Nanobody recognition of holo-[acyl-carrier-protein] synthase

A binder at this site on holo-[acyl-carrier-protein] synthase from Actinomycetes must suit two kinds of surface at once. A short helix offers alanine and leucine side chains, while the neighbouring strand and loop present polar backbone groups and charged arginines. Covering the nonpolar surface is favourable, but any polar group stripped of water along the way needs a new partner.

Target sequence: MTRLGVDVLGVDELSALLNRPWFRRFVYAEEEIATAADFGPTRAQEFLAGRFAGKEAVIKVLRLGVRAGVTPAQIAILRDPDGFPSVRLRGGAALRAAQLNIGAVHLSLAHKGNLVVAVAVATDAAEL

Starting nanobody sequence: QVQLQESGGGLVQAGGSLRLSCAASGTIFSEAVAGWYRQAPGKQREWVAGITSDGSTNYADFVKGRFTISRDNAKNTVFLQMNSLKPEDTAVYYCNRLNYGPPRGGTPWGKGTQVTVSS

Computed backbone of the complex, before any changes:
């Protein structure tokens, strides 16, 4: 089974919330915050907005409606050696993926003007 | 290198119960999502149940309600209580941690423990 999730976000929609430590801790993995800390303010905002859109797309793949025990921080969007997004699932997000027989989640991001688009695709668990 | 050792399997009649244990060397389960898997002859290994480090649990649809996963973090041990066993539960049962995405270094599988449910 192939699963799909899409999200579109204005880069500046999160500007006020990104200044709040509680929002950053709830939404972002430590690796994402550390990467953003290496950027200037404009690039950091664009990066974190992109990661937020990516998490929303993955949440749709995991069919996470109102579900206790899962936070966006459990969906870590890291960078592979070539700089492309790579999804790591933790905690309750990993449990949900296992329940759905998901083997991997793939993500692509695109930016144009003030918008970021995130597309997430999941494939079934391969043979172990 | 971490080693996983499953135990507690055996032969049981349908409707019976078994309690599986998984001991891990080191601290592999202390902050990880731990899981139980099973593999029947000629089939792929499939996920059975999982438990987070803080105790949240989830189960595959086919076993929900009959099995209960639990953990003892002090002993780095994970358990599977299996009730109302059916012949289709016959498989080798394995534990491991759930691993989704990078870094992709899996813990080697243990030998597993055989569960055989007779009619």
């Amino acid at each position: 089974m192939t699963r799909l999730g899409v999200d579109v976000l204005g880069v500046d929609e999160l500007s006020a919330l990104l200044n709040r430590p509680w929002f950053r801790r709830f939404v972002y993995a430590e690796e994402e915050i550390a990467t953003a800390a290496d950027f200037g303010p404009t690039r950091a905002q664009e990066f974190l907005a992109g990661r937020f859109a990516g998490k929303e797309a993955v949440i749709k793949v995991l069919r996470l409606g109102v579900r206790a025990g899962v936070t966006p921080a459990q969906i870590a969007i890291l960078r592979d050696p070539d700089g492309f997004p790579s999804v790591r699932l933790r905690g309750g997000a990993a449990l949900r993926a296992a329940q759905l027989n998901i083997g991997a989640v793939h993500l692509s991001l695109a930016h144009k003007g003030n918008l970021v688009v995130a597309v997430a695709v999941a494939t079934d668990a391969a043979e172990l | 290198q971490v080693q996983l050792q499953e135990s507690g399997g055996g032969l049981v009649q349908a409707g019976g119960s078994l309690r599986l244990s998984c001991a891990a060397s080191g601290t592999i389960f202390s902050e990880a999502v731990a899981g139980w898997y099973r593999q029947a002859p000629g089939k792929q290994r499939e996920w059975v149940a999982g438990i987070t480090s803080d105790g949240s649990t989830n189960y595959a649809d086919f076993v929900k309600g009959r099995f209960t996963i639990s953990r003892d973090n002090a002993k780095n041990t994970v358990f599977l209580q299996m009730n109302s066993l059916k012949p289709e539960d016959t498989a080798v049962y394995y534990c491991n941690r759930l691993n989704y995405g990078p870094p992709r270094g899996g813990t080697p599988w243990g030998k597993g423990t055989q569960v055989t449910v007779s009619s």

Numbering is sequential along each chain, with no antibody scheme applied. Every structure and every effect on binding comes from computational prediction, so each is a plausible estimate and none is a measurement.

At the start, the binder's Val33, Thr52, Asn58 and Leu98 surround the target's Leu95. The binder's Tyr100, in CDR3, lies between the target's helix and strands. Mutations always refer to the binder, and each design is made from the current lead, initially this starting sequence.

1. Carrying Y59L in CDR2 and Y100W in CDR3, the binder is predicted to be severely impaired. Tyr59 only grazes the target's Gln99, but Tyr100 nestles against the target's Leu89, Ala94, Ala97, Ile102 and Gly103, and hydrogen-bonds to the backbone of Leu89, Ala98 and Ile102. The variant yields no reliable bound structure. Tryptophan, larger and lacking a hydroxyl, may fit this niche poorly, although Y59L could contribute.

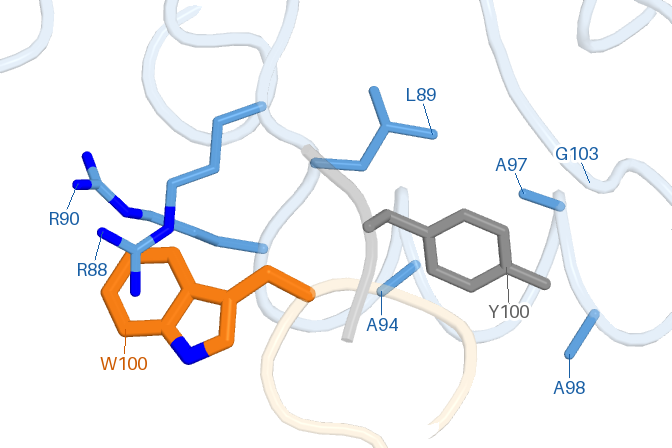
Y100W near the target's Leu89, Ala94 and Ala97, with the variant laid onto the earlier pose (old side chain gray, new orange, target residues blue). Each close-up shows one of several predicted models, with close polar atoms joined by dashes; only those that persist from model to model count as bonds in the text.

2. Against the current lead, S56L with N58L, both in CDR2, likely wins on predicted binding. Ser56 hardly reaches the target's Leu95, whereas Leu56 rests against it and Gly69. Leu58 keeps contact with Leu95 and gives up the hydrogen bond from Asn58 to the target's Gln99, which now bonds to the backbone of the binder's Tyr59. Burying more nonpolar surface plausibly explains the pair's gain. This design becomes the current lead.

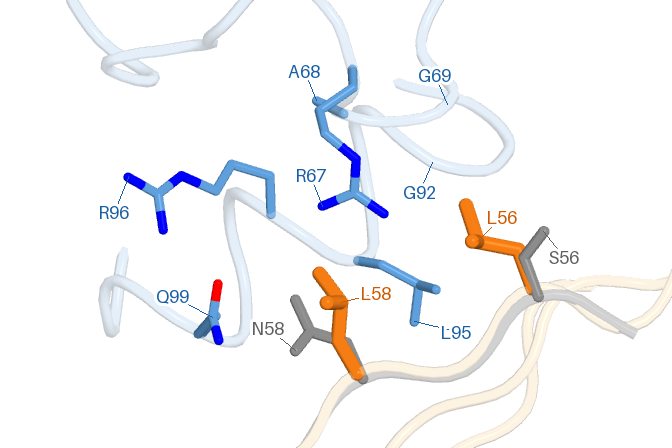
S56L and N58L beside the target's Gly69, Leu95 and Gln99.

3. E31S in CDR1 with G101Q in CDR3 is predicted to weaken binding greatly. Neither Glu31 nor Ser31 holds a lasting contact. Gly101 skims the target's Val87 and Arg88, and Gln101 leans on Arg88, but the binder's Leu98, Tyr100 and Pro102 lose contact with the target's Ala94, Ile102 and Ser86, respectively. Replacing a flexible glycine may disturb the surrounding loop.

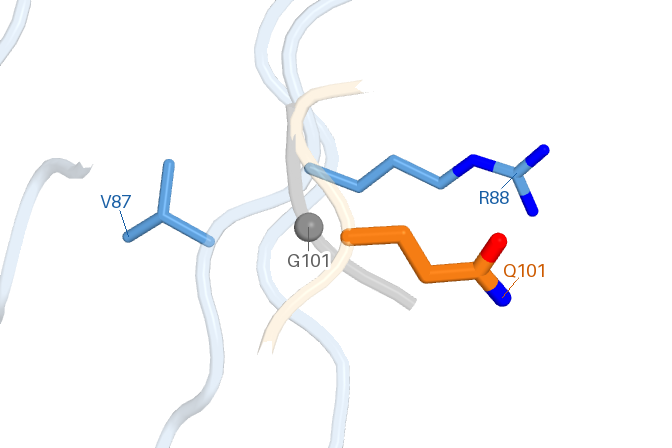
G101Q beside the target's Val87 and Arg88.

4. Relative to the current lead, L98I with G101Q, both in CDR3, is predicted to bind worse. Ile98 still touches the target's Ala94 and Ala98 but no longer Leu95. Gln101 hydrogen-bonds to the target's Arg88, while the binder's Pro102 loses its backbone bond to that arginine and its contact with Ser86. The new bond thus appears to be an exchange, with packing lost besides.

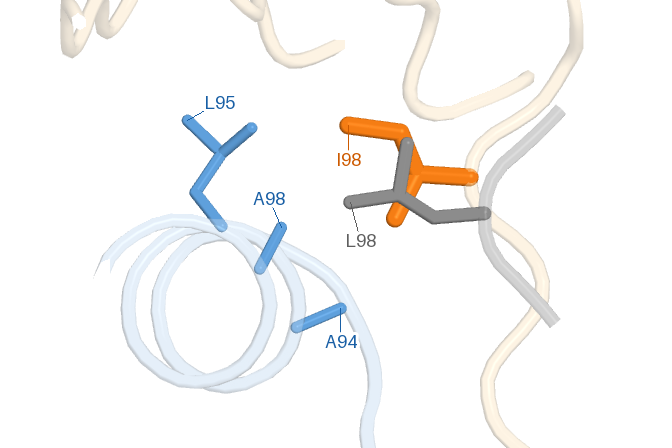
L98I facing the target's Ala94, Leu95 and Ala98.

5. N99D with G101Q, both in CDR3, is expected to be a major setback. Binder position 99 has no stable contact as either residue, and Gln101 only brushes the target's Arg88. The backbone hydrogen bond between the binder's Tyr100 and the target's Leu89 disappears, as does the hold of the binder's Pro102 on Ser86 and Arg88. The loop seems to slip from the strand.

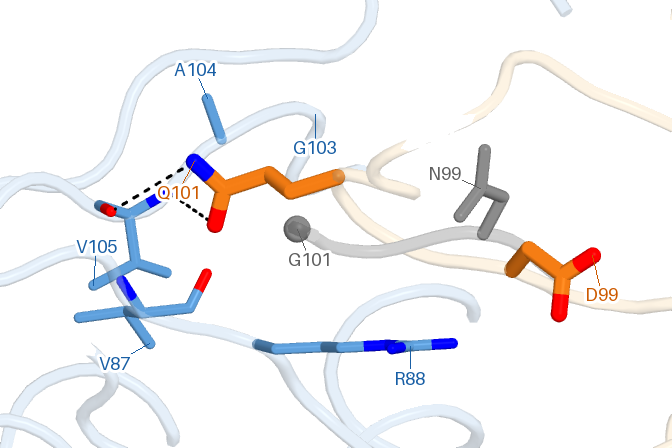
N99D and G101Q with the target's Val87, Arg88 and Ala104.

6. Carrying G101Q and G106N in CDR3, the binder is expected to bind less well. Position 106 stays clear of the target. Gln101 hydrogen-bonds to the target's Arg88, but the backbone bonds from the binder's Tyr100 to Leu89 and Pro102 to Arg88 are lost. A flexible side chain may be a poor substitute for well-aligned backbone pairing.

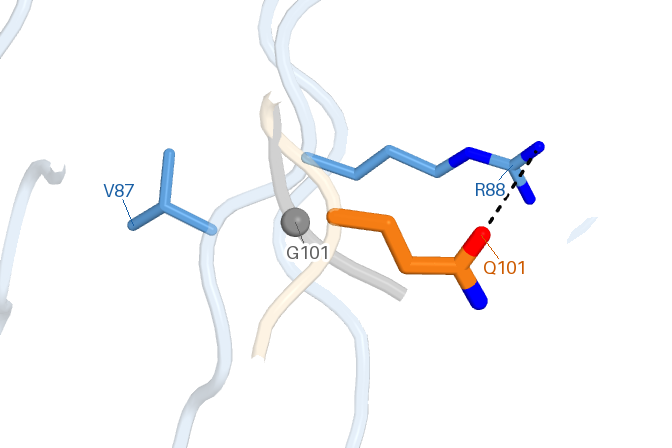
G101Q with the target's Val87 and Arg88.

7. Against the current lead, Y59R with Y100R loses heavily on computed binding. Arg59 lacks the backbone bond of Tyr59 to the target's Gln99. Arg100 keeps the bonds to the target's Leu89 and Ile102, but loses the one to Ala98 and the packing against Ala94, Ala97 and Ile102. The binder's Pro102 also lets go. A charged, flexible chain presumably replaces an aromatic ring badly here, though the two mutations cannot be separated.

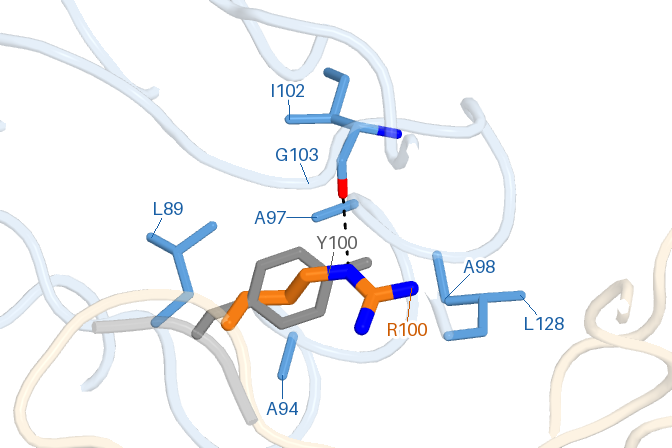
Y100R among the target's Leu89, Ala94, Ala97, Ala98 and Ile102.

8. F29S in CDR1 with L98I in CDR3 is predicted to strengthen binding. Position 29 makes no lasting contact before or after, and Ile98 withdraws from the target's Ala94, Leu95 and Ala98, all touched by Leu98. Some contacts of the binder's Val33, Tyr59 and Pro102 also lapse. However, the binder's Glu31 now forms salt bridges with the target's Arg88 and Arg90. The gain seems indirect, perhaps a resettling of CDR1 that brings opposite charges together. Both mutations pass into the current lead.

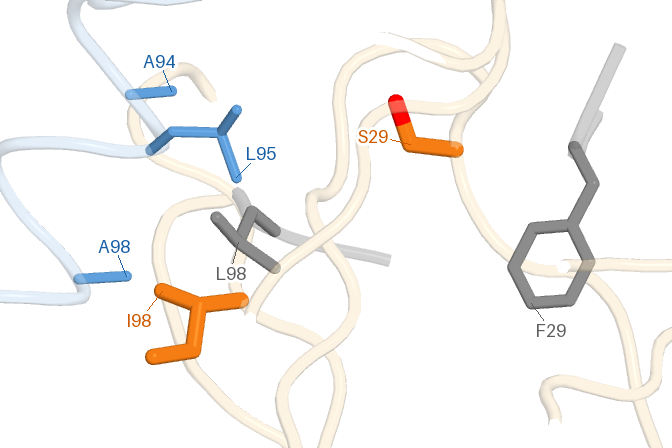
F29S and L98I, shown with the target's Ala94, Leu95 and Ala98.

9. Relative to the current lead, G101Q with T107V in CDR3 is expected to bind worse. Val107 loses the faint contact of Thr107 with the target's Leu128. Gln101 lies against the target's Arg88 and hydrogen-bonds to the Leu89 backbone, but the binder's Glu31 loses its salt bridges to Arg88 and Arg90. The new contacts apparently fail to repay that loss.

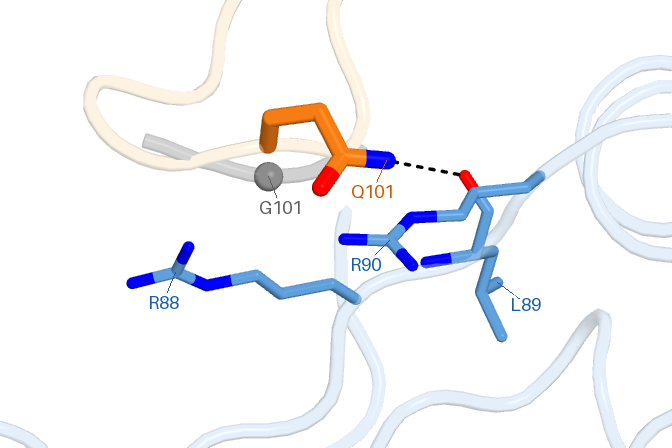
G101Q beside the target's Arg88, Leu89 and Arg90.

10. Y100R with G101D is likely a large setback for predicted binding. Asp101 gains a salt bridge to the target's Arg88, which glycine only grazes, but Arg100 retains none of the tyrosine's contacts. The binder's Arg104 also releases the target's Val87 and Ala104. An exposed ion pair, competing with water, is unlikely to make up for an emptied niche.

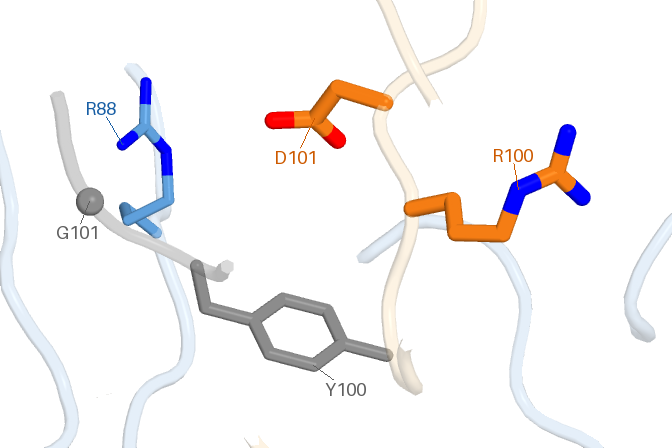
Y100R and G101D with the target's Arg88, the old binder laid onto the new pose.

11. Carrying E31S and G101Q, the binder is predicted to be essentially unchanged in binding. Ser31 forfeits the glutamate's salt bridges, but Gln101 contacts the target's Arg88 and Arg90 and hydrogen-bonds to the latter. The binder's Arg104 adds a bond to the target's Ser86. These contacts may compensate. The same pair fares far worse in design 3, so its effect depends on the background. The current lead stays.

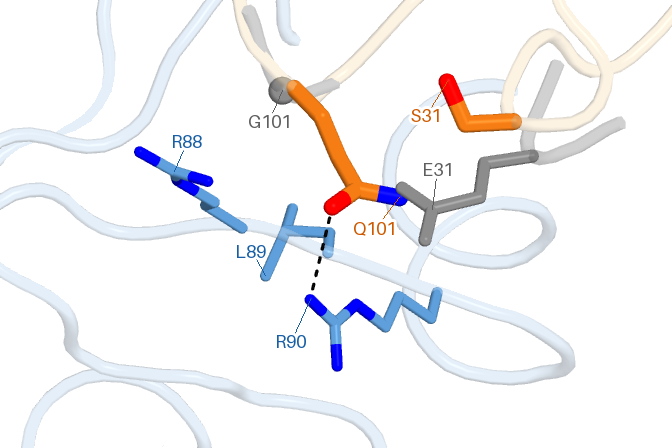
E31S and G101Q near the target's Arg88 and Arg90.

12. Against the current lead, T57V with L58W in CDR2 roughly ties on modelled binding. Position 57 only skims the target's Leu95 as either residue. Trp58 keeps contact with Leu95 and trades the target's Gln99 for Val70, Gly92 and Arg96. There is evidently room for a large ring, but the wider contact brings no predicted gain, and neither mutation is kept.

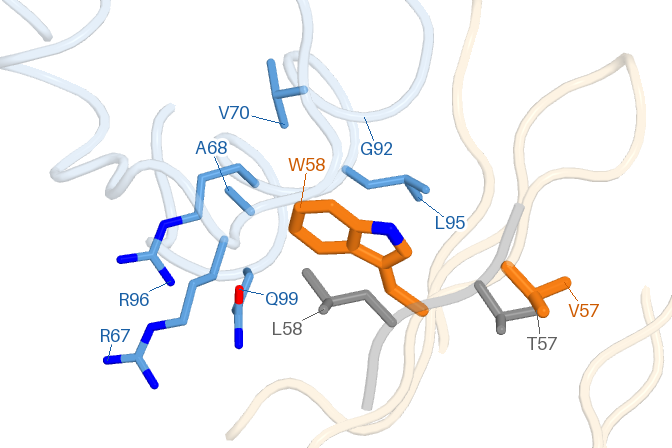
T57V and L58W near the target's Val70, Gly92, Leu95 and Arg96.

13. V33H in CDR1 with G101Y in CDR3 is predicted to weaken binding sharply. Val33 sits against the target's Ala94 and Leu95; His33 leaves them to hydrogen-bond with the Gly91 backbone. Tyr101 leans on the target's Arg88. Elsewhere, the binder's Ile98 reaches the helix, but Leu56 loses Leu95 and Arg104 loses its bond to the target's Val87. Uncovering Leu95 is a plausible cost, as is bulk at position 101.

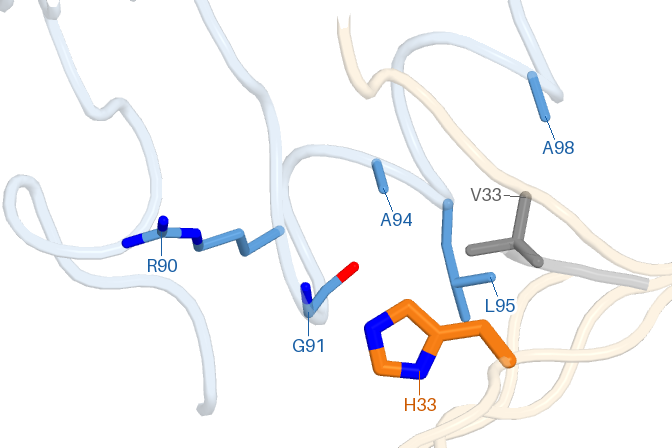
V33H near the target's Gly91, Ala94 and Leu95.

14. Relative to the current lead, E31Y with V33I in CDR1 is predicted to bind less tightly. Neutral Tyr31 cannot form the salt bridges to the target's Arg88 and Arg90 and finds no other steady partner. Ile33 keeps the target's Leu95 but exchanges Ala94 for Arg90, and the binder's Arg104 loses its bond to Val87. Lost charge pairing, with little to replace it, is a reasonable explanation.

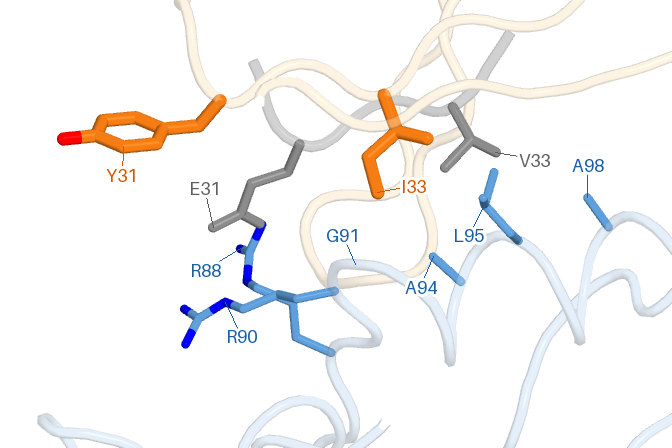
E31Y and V33I with the target's Arg88, Arg90, Ala94 and Leu95.

15. L58I with Y100R is predicted to be a severe setback. Ile58 touches the target's Leu95 and Gln99, just as Leu58 does. Arg100 reproduces most of the tyrosine's contacts but lacks the bond to the target's Ala98 backbone, while the binder's Val33 loses Ala94 and its Arg104 releases Val87 and Ala104. These differences alone hardly explain so large a drop; burying a charge among nonpolar groups may be the hidden cost.

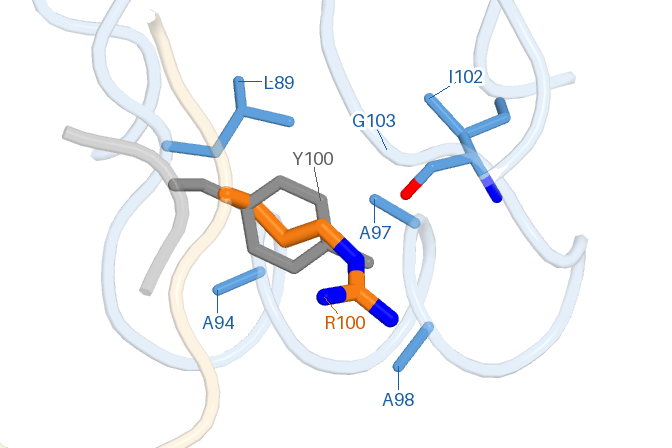
Y100R within reach of the target's Leu89, Ala94, Ala97, Ala98 and Ile102.

16. Carrying L58W and the CDR3 mutation R104V, the binder is expected to bind about as well as the current lead. Trp58 again spreads over the target's Val70, Gly92, Leu95 and Arg96, leaving Gln99. Val104 keeps contact with the target's Ala104 but lacks the arginine's bond to the Val87 backbone. Either both changes matter little or they cancel, and the current lead is retained.

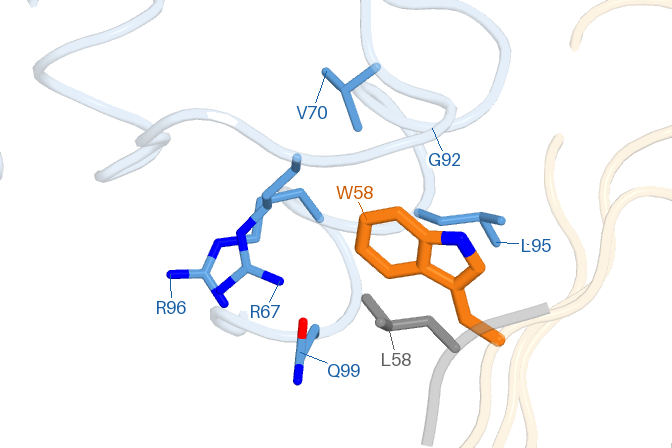
L58W against the target's Val70, Gly92, Leu95 and Arg96.

The best overall is design 8, which carries F29S, S56L, N58L and L98I. It has a confidently modelled interface and is predicted to bind far better than the starting nanobody.

Final sequence: QVQLQESGGGLVQAGGSLRLSCAASGTISSEAVAGWYRQAPGKQREWVAGITSDGLTLYADFVKGRFTISRDNAKNTVFLQMNSLKPEDTAVYYCNRINYGPPRGGTPWGKGTQVTVSS

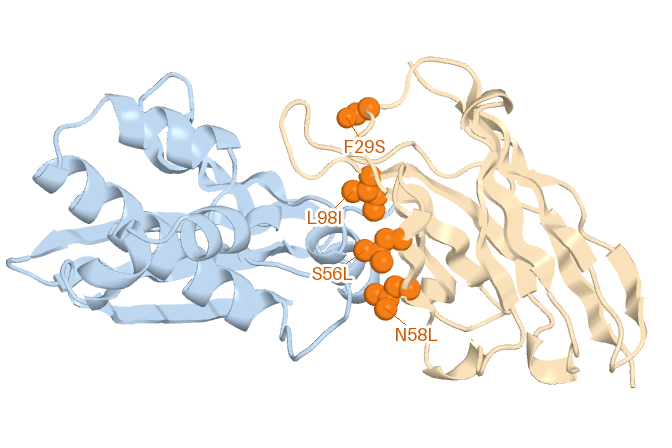
The final complex, with the target pale blue, the binder pale orange and side chains that differ from the start as orange spheres.

The predictions favor a tyrosine at binder position 100, with its ring between the target's helix and strands and its backbone paired with Leu89. Every design with tryptophan or arginine there fares far worse, although each has a second mutation. They also favor nonpolar cover for the target's Leu95, supplied by the binder's Val33, Leu56 and Leu58 alongside Thr52. Tryptophan at 58 appears tolerated without advantage. At the edges, the binder's Trp47 and Trp109 meet the target's Gln99 and Leu128.

The target's Arg88 and Arg90 appear best served by an acidic residue at binder position 31, in a background containing Ser29 and Ile98. Glycine is the safest choice at 101, since no design replacing it improves on its lead. The predictions argue against a charge at 100, against leaving the target's arginines without partners, and against new side-chain bonds that cost backbone pairing or nonpolar packing.